Engineer: The target is a probable bacterial transposase: MAYTNLRVHLIWSTKDRKQWFFDEFQEELSAYIGGVLRKRKHSLLAAGGVEDHIHLLVSIHPAQSISDCVRDIKSNSSVWVHEHLTNLKSFQWQTKYGAFSVSESSVDSVKAYVANQKEHHKKLTFKEEFMAILRKHGIQFDPRYVFE

The starting antibody Fv is: VH: DVQLQESGPSLVKPSQTLSLTCSVTGDSITRRGWSWIRKFPGNRLEYMGYVAIDGSADYNPSLKSRISITRDTSKNQYYLDLNSVTTEDTATYYCANNFLEYWGQGTLVTVSA VL: DIVLTQSPATLSVTPGNSVSLSCRASQSIEKALHWYQQKSHESPRLLIKFAKFLHSGIPSRFSGSGSGTDFTLSINSVETEDFGMYFCQQSQEQPDTFGGGTKLEIK

A model of the two together, with the target as the first chain:
């Protein structure tokens, strides 16, 4: 038996940052994503987003890869959107994603940040937010390509 | 529209293997996970296990040594094998997707000598 | 395994009246609780997902509430087609488990 506390802040946008991810569906989709994660023995600690991107704080099961976790979320949530939102049959997530480790001391602040996405994005675009997170985590990036 | 249909024997003898097929139409079996559920006489439901999108399976511990759930992506079918059955395995067996939104019609399997 | 206890076992109601069905979990399942209806000789029919979300095609007289360990399915103004068995199911922790059911019958 292993005792682990592996927390990851996951972030990605809709394809081309299209304004598809409407507020009235976010709560139900987040619950669905929680179910997807639990089937793989992960757990969802917080979820949030606005019309063009999503944030998830996830506790990762140590036997599973982050890339598989993200793939499960994206594929299952895309199916959910197509079945439940009949006018969004063209919905797609972006291919790439951000994944950032979260220390125990940062968990509560990350939860609050994830839960308050509408307020943050009254003044801040996804691109601005994502680049700020990359800098905070010391990740080198080329602004011309980071959102492909 | 996703549709599921169970098929297999309605009568199985004790100690034999119960083998059921679920045929899925209206979606590719590789796009989501799929479950088997059974309902005993007396209205008790039991979740038996599932096969995930990647083909891996997870089983109810109460059945772990006897159960196998597999799939054939070329036929768009998935399967239940339950070994060493007893009369206590008499139940109506259902296939469903992992979130139990789409259910087959159910098939009664009686285990009797 | 997480045990789900449904009460009452049988609920008799006159059509037009409202009812509430209870499901209690042996440990917190957060909001990972789902409700199903099953009539004689039919497959289970998903009603409510994740404690409160109405499944597509389900009449709005059905609603769900609760979190943690205590959950309620409410039927406002019961109709004759609503009689049958009702089950709760949890998906918080594997294996998924079901409650023992509540039979809703005409008074």
């Amino acid at each position: 038996m292993a005792y682990t506390n592996l927390r990851v802040h996951l972030i990605w946008s809709t394809k081309d940052r299209k304004q598809w991810f409407f507020d009235e569906f976010q709560e139900e989709l987040s619950a669905y994503i929680g179910g997807v994660l639990r089937k793989r023995k992960h757990s969802l600690l917080a979820a949030g987003g606005v019309e063009d991107h999503i944030h998830l704080l996830v506790s990762i099961h140590p036997a599973q890869s982050i890339s598989d976790c993200v793939r499960d979320i994206k594929s299952n949530s895309s199916v959910w959107v197509h079945e439940h939102l009949t006018n969004l049959k063209s919905f797609q997530w972006q291919t790439k994603y951000g994944a950032f480790s979260v220390s125990e001391s940062s968990v509560d602040s990350v939860k609050a940040y994830v839960a308050n996405q509408k307020e943050h994005h009254k003044k801040l675009t996804f691109k601005e937010e994502f680049m700020a997170i990359l800098r905070k985590h010391g990740i080198q990036f080329d602004p011309r390509y980071v959102f492909e | 529209d996703v549709q599921l249909q169970e098929s297999g024997p309605s009568l199985v003898k004790p100690s034999q293997t119960l083998s059921l097929t679920c045929s899925v139409t209206g979606d590719s079996i590789t796009r989501r996970g799929w479950s088997w559920i059974r309902k005993f006489p007396g209205n008790r439901l039991e979740y038996m296990g599932y096969v995930a999108i990647d083909g891996s399976a997870d089983y109810n511990p109460s059945l772990k040594s006897r159960i196998s759930i597999t799939r054939d992506t070329s036929k768009n079918q998935y399967y239940l094998d339950l070994n060493s059955v007893t009369t206590e395995d008499t139940a109506t067996y259902y296939c469903a997707n992992n979130f139990l939104e789409y259910w087959g019609q159910g098939t009664l399997v009686t285990v009797s000598a | 395994d997480i045990v789900l206890t449904q009460s009452p076992a049988t609920l008799s109601v006159t059509p037009g009246n409202s009812v509430s069905l209870s499901c209690r979990a042996s440990q917190s399942i957060e909001k990972a609780l789902h409700w199903y209806q099953q009539k004689s000789h039919e497959s289970p029919r998903l009603l409510i997902k994740f404690a409160k979300f109405l499944h597509s095609g389900i009449p709005s007289r059905f609603s769900g509430s609760g979190s943690g360990t205590d959950f309620t399915l409410s039927i406002n103004s019961v109709e004759t087609e609503d009689f049958g068995m009702y089950f709760c199911q949890q998906s918080q922790e594997q294996p998924d488990t079901f409650g023992g059911g509540t039979k809703l019958e005409i008074k």

Analyst: All structures and binding outcomes here are computed predictions, not measurements. Numbering is sequential along each chain, with H: for heavy, L: for light and no prefix for the target.

Engineer: With L:F50->Y/L:F53->K, is binding to the target tightened or loosened?

Analyst: Greatly loosened, by the look of the prediction. In the parent, the best design so far, these CDR-L2 rings lie against a target helix, L:F50 on A31 and Y32, and L:F53 on E27 and E28. The variant has no reliable pose, so neither substitution can be singled out.

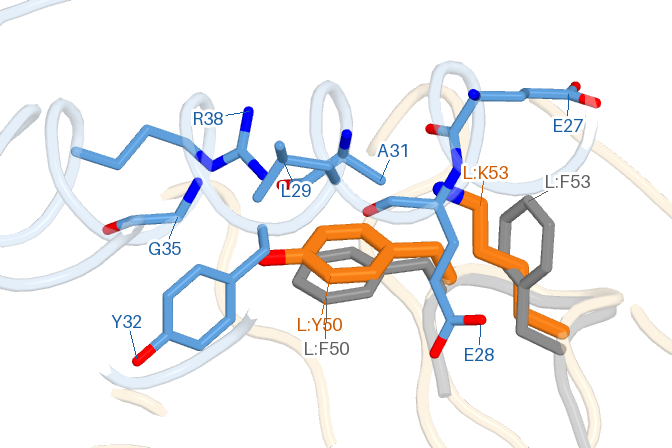
L:F50->Y/L:F53->K is overlaid on the parent's pose near E27, E28, A31 and Y32, with old side chains gray, new ones orange and target residues blue. Only one of the repeated predictions is pictured each time, with dashes for its possible hydrogen bonds; the text follows the consensus of the predictions, so the two can differ.

Engineer: Does the H:R32->Y variant retain less affinity than the parent?

Analyst: Yes, it is predicted to retain far less. H:R32 in CDR-H1 forms a salt bridge with E83, which neutral tyrosine cannot replace. The variant cannot be placed with confidence, but the positive charge may matter especially because acidic H:D27 and H:E101 also sit near E83.

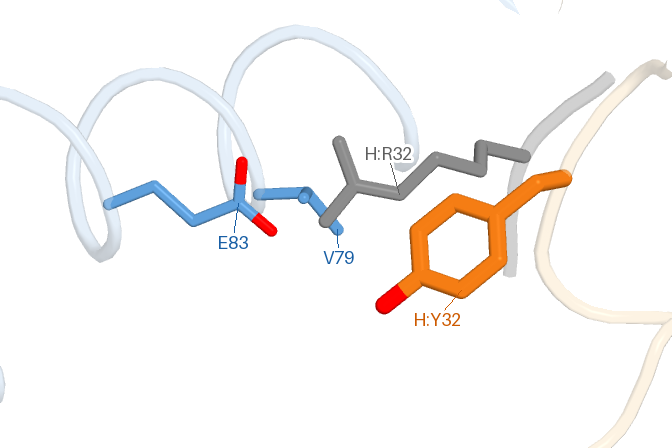
H:R32->Y is shown with V79 and E83.

Engineer: Is this binder improved by H:Y102->H/L:F53->H?

Analyst: It appears not; predicted binding worsens sharply. H:Y102 in CDR-H3 only grazes E83, while L:F53 rests on E27 and E28. Smaller, more polar histidine may replace that phenylalanine poorly, but no dependable pose emerges to separate the two effects.

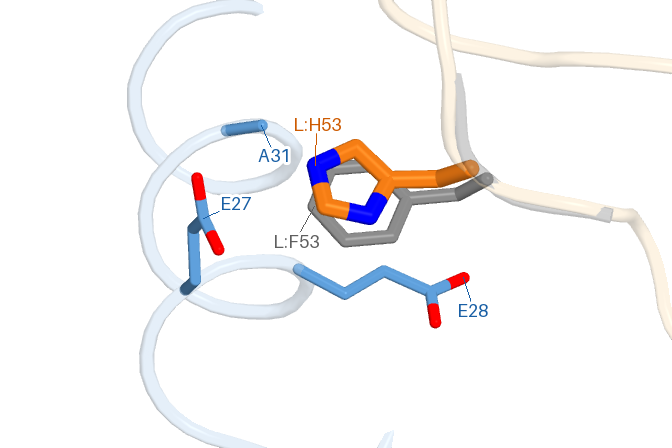
L:F53->H is overlaid on the parent's pose beside E27, E28 and A31.

Engineer: Does H:N98->Y tighten or loosen binding?

Analyst: It tightens it in the model, and this becomes the parent. The CDR-H3 asparagine hardly reaches K39, whereas tyrosine packs against it, and neighbouring H:F99 now does too. Covering the lysine's hydrocarbon stem seems to outweigh losing the hydrogen bonds from L:S91 and L:Q94 to R38.

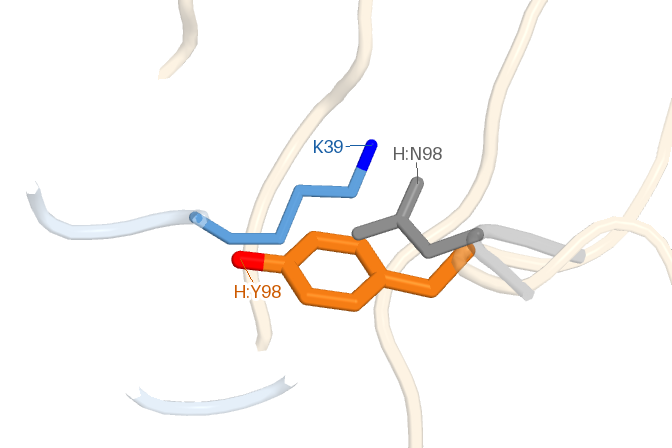
H:N98->Y is shown with K39.

Engineer: Does L:A32->D/L:F50->V leave less affinity than the parent has?

Analyst: Yes, much less is expected. L:A32 in CDR-L1 just brushes R38, and L:F50 covers A31, Y32 and G35. Aspartate could in principle pair with R38, while valine would cover less helix than a ring does. Without a trustworthy pose, the cause stays open.

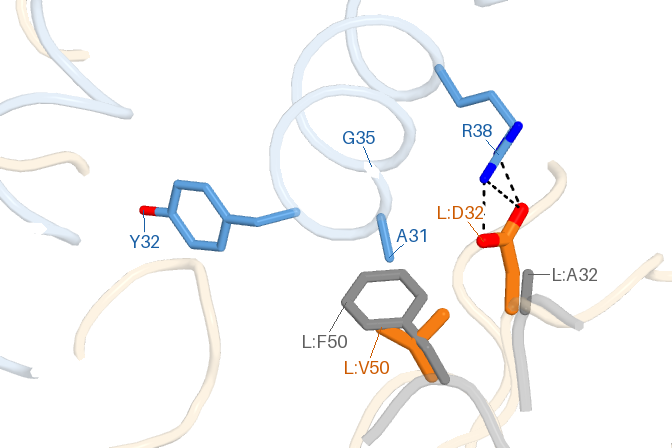
L:A32->D/L:F50->V is shown with A31, Y32, G35 and R38.

Engineer: Is the binder improved by H:R32->V/H:D54->L?

Analyst: It appears not; computed binding is far worse. The parent has salt bridges from H:R32 to E83 and from H:D54, in CDR-H2, to R40. Hydrophobic side chains can form neither, a plausible cause, although the variant's placement is uncertain.

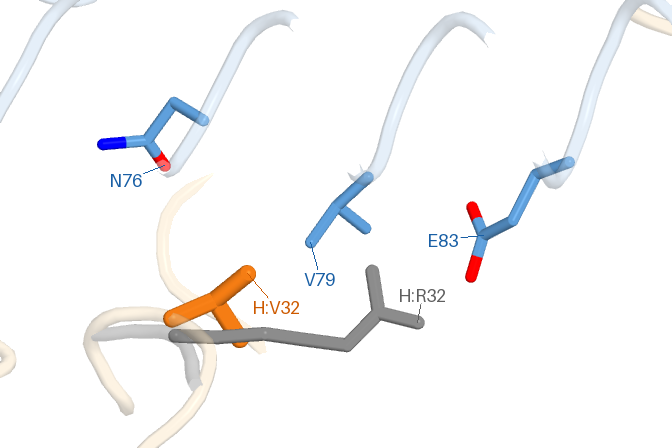
H:R32->V is overlaid on the parent's pose near N76, V79 and E83.

Engineer: With H:R32->Q/H:Y102->F/L:S91->T, is binding tightened or loosened?

Analyst: Loosened, according to the prediction. Glutamine gives up the E83 salt bridge and only skims V79. In this parent H:Y102 packs against E83 and hydrogen-bonds to it, but phenylalanine, lacking the hydroxyl, scarcely meets it. L:T91 in CDR-L3 gains a backbone hydrogen bond to R38, apparently too little to compensate.

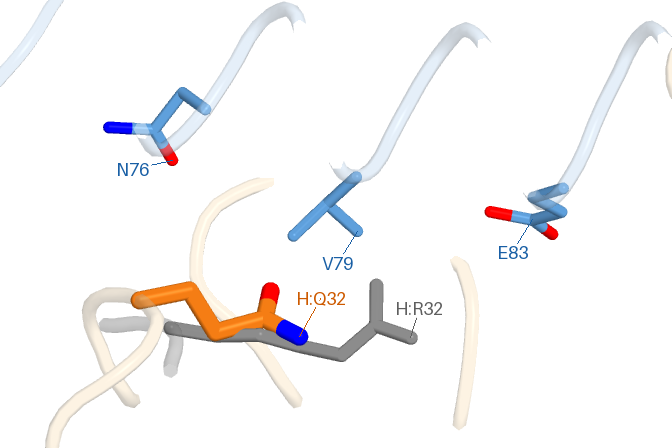
H:R32->Q is shown with N76, V79 and E83.

Engineer: Does the H:F99->M variant retain less affinity than the parent?

Analyst: No, its predicted affinity is about the same, so the parent stays. Methionine keeps the ring's contacts with Y32 and G35 but loses V36 and K39. Meanwhile H:Y98 gains packing on V36 and a hydrogen bond to N76, and the L:S91 backbone bonds to R38. These shifts may cancel out.

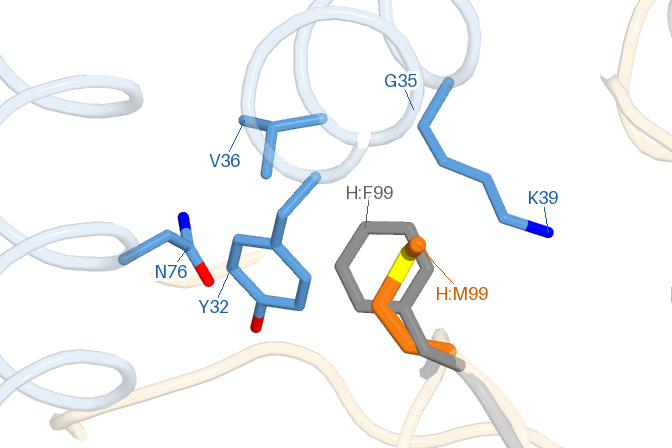
H:F99->M is shown with Y32, G35, V36, K39 and N76.

Engineer: Does H:R31->N/H:R32->W/L:K49->S improve the binder?

Analyst: It appears not; modelled binding falls steeply. In the parent, H:R31 lies against V79, H:R32 pairs with E83, and framework residue L:K49 makes a salt bridge to E28 and a hydrogen bond to H84. No convincing pose is found. This step removes three positive charges, though replacing H:R32 alone with an aromatic is already very costly.

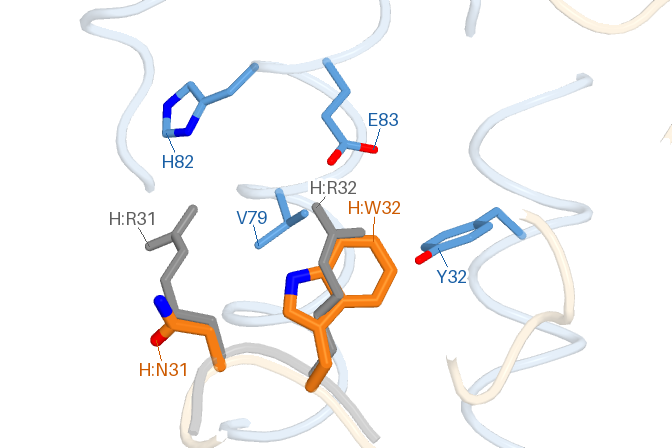
H:R31->N/H:R32->W is overlaid on the parent's pose near V79, H82 and E83.

Engineer: With H:R31->V/L:A32->W, is binding tighter or looser?

Analyst: Seemingly neither in the prediction, and the parent is kept. Valine preserves the V79 contact, and tryptophan spreads over A31, G34, G35 and R38, where alanine makes little contact. However, H:F99 leaves K39, and H:D54 comes near the like charge of D68, which may offset the added packing.

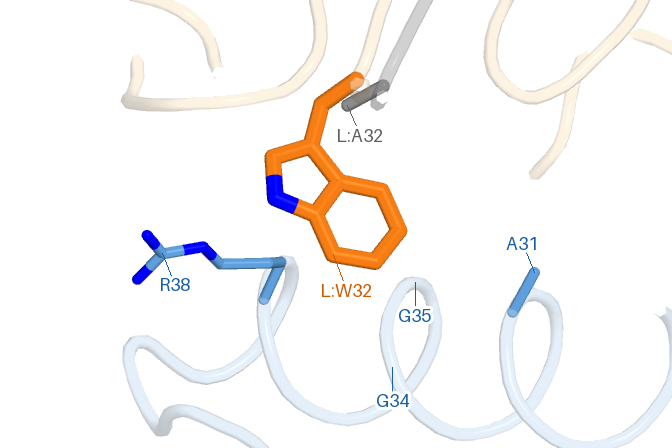
L:A32->W is shown with A31, G34, G35 and R38.

Engineer: Does H:Y98->T/L:K31->E/L:S91->D retain less affinity than the parent?

Analyst: No, it is predicted to hold more, and all three substitutions carry forward. Where serine only brushes R38, L:D91 makes both a salt bridge and a backbone hydrogen bond. H:T98 still packs against K39, though H:Y47 loses its hydrogen bond there. Neither L:K31 nor L:E31, in CDR-L1, contacts the target steadily. The new charge pair is the likeliest explanation, but it is not isolated.

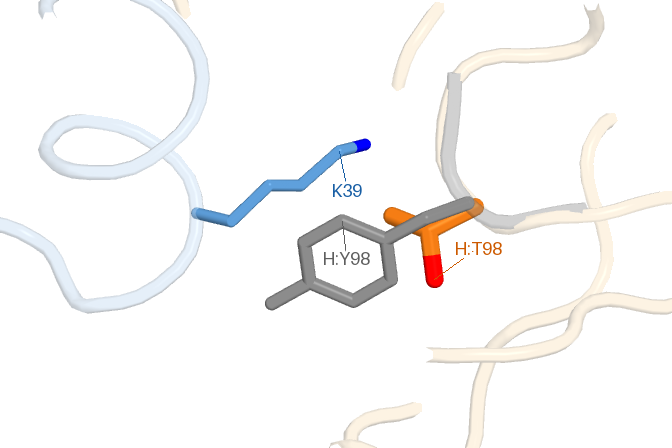
H:Y98->T is shown with K39.

Engineer: Is this binder improved by H:D54->Y/H:F99->L/L:Q92->D?

Analyst: It appears not; expected binding is much weaker. H:Y54 trades the R40 salt bridge for packing on D68, R71 and D72, and H:L99 keeps Y32, G35 and K39 but misses V36. L:D92 in CDR-L3, like the glutamine, hardly meets R38. The H:R31 backbone gains a hydrogen bond to S75, but the lost charge pair and V36 contact probably count for more.

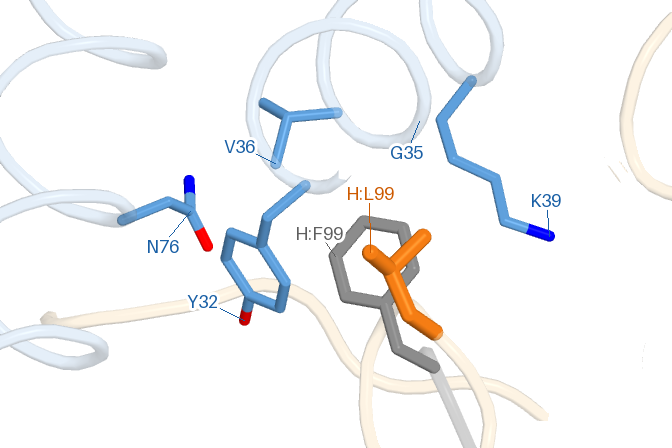
H:F99->L is shown with Y32, G35, V36, K39 and N76.

Engineer: Does H:R31->K/L:F50->Y/L:F53->L tighten or loosen binding?

Analyst: It loosens it greatly in the model. H:K31 nearly loses V79, and L:L53 keeps E28 but drops E27, while L:Y50 still covers A31 and Y32. L:K49 gains packing on E28 but loses its bond to H84, and H:E101 no longer crowds E83. Thinner packing may contribute, though these contacts do not fully explain so large a drop.

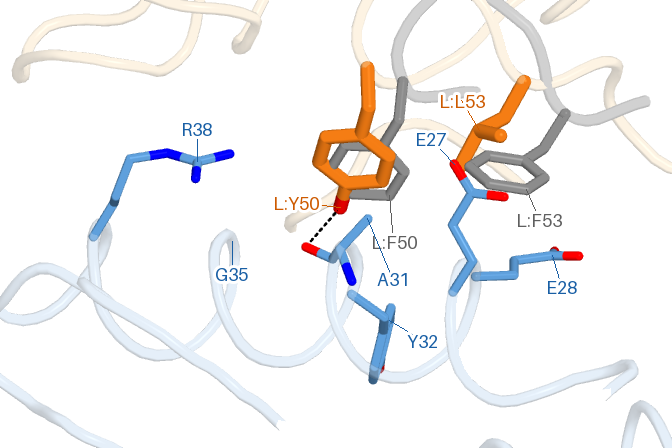
L:F50->Y/L:F53->L is shown with E27, E28, A31 and Y32.

Engineer: Does the H:T98->W/H:F99->M variant retain less affinity than the parent?

Analyst: No, its computed affinity is higher, and it becomes the parent. Threonine packs only against K39, whereas tryptophan spans V36, K39, R40 and N76, hydrogen-bonding to N76 and, through its backbone, to K39. H:M99 keeps all the phenylalanine's partners. H:Y47 regains its bond to K39, H:Y50 meets R40, and the H:R31 backbone bonds to S75, while L:K49 loses its links to E28 and H84. The large indole plausibly drives the gain, but it is never tried alone.

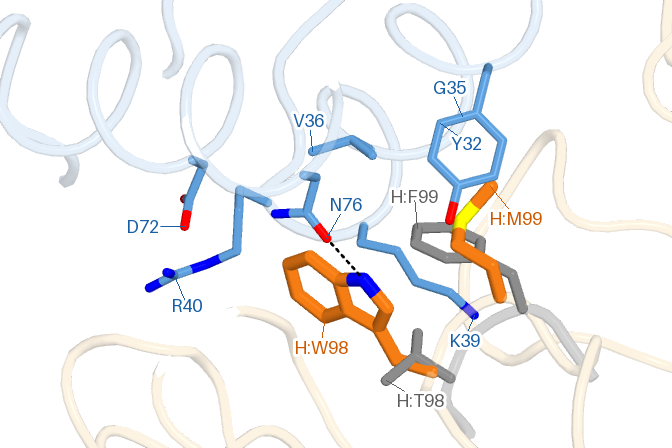
H:T98->W/H:F99->M is shown with Y32, V36, K39, R40 and N76.

Engineer: Which design is best overall?

Analyst: The one carrying H:N98->W/H:F99->M/L:K31->E/L:S91->D, which has a confidently modelled interface and is predicted to bind far better than the start: VH: DVQLQESGPSLVKPSQTLSLTCSVTGDSITRRGWSWIRKFPGNRLEYMGYVAIDGSADYNPSLKSRISITRDTSKNQYYLDLNSVTTEDTATYYCANWMLEYWGQGTLVTVSA VL: DIVLTQSPATLSVTPGNSVSLSCRASQSIEEALHWYQQKSHESPRLLIKFAKFLHSGIPSRFSGSGSGTDFTLSINSVETEDFGMYFCQQDQEQPDTFGGGTKLEIK

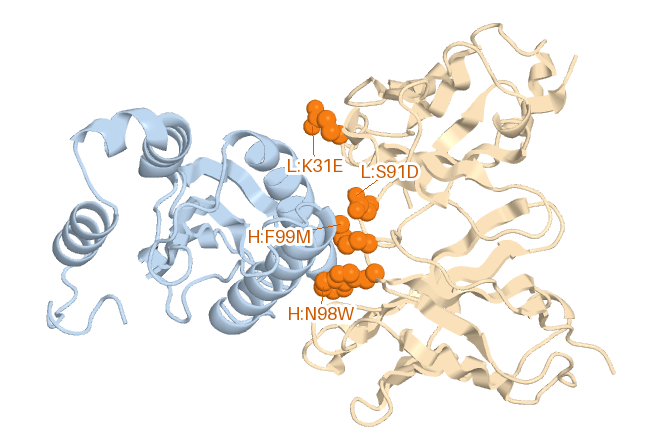
The whole final complex is shown with the target pale blue, the binder pale orange and side chains that differ from the start as orange spheres.

Engineer: What does this target want from a binder?

Analyst: The predictions favor acidic partners along its basic stretch: L:D91 for R38, L:D96 for K39, H:D54 for R40 and H:D58 for K41. Its acidic residues take basic partners, H:R32 for E83 and L:K52 for E27. Of these, L:D96, H:D58 and L:K52 are never varied, so only their contacts support them.

They also favor hydrophobic packing from CDR-H3, with tryptophan at H:98 between K39 and N76, and methionine or phenylalanine at H:99 against Y32 and G35. The phenylalanines at L:50 and L:53 look worth keeping, since every step altering either fares far worse, though always with other substitutions present. The clearest thing to avoid is replacing H:R32. Giving up the charge at H:54 also looks risky, and added bulk at L:32 brings no evident gain.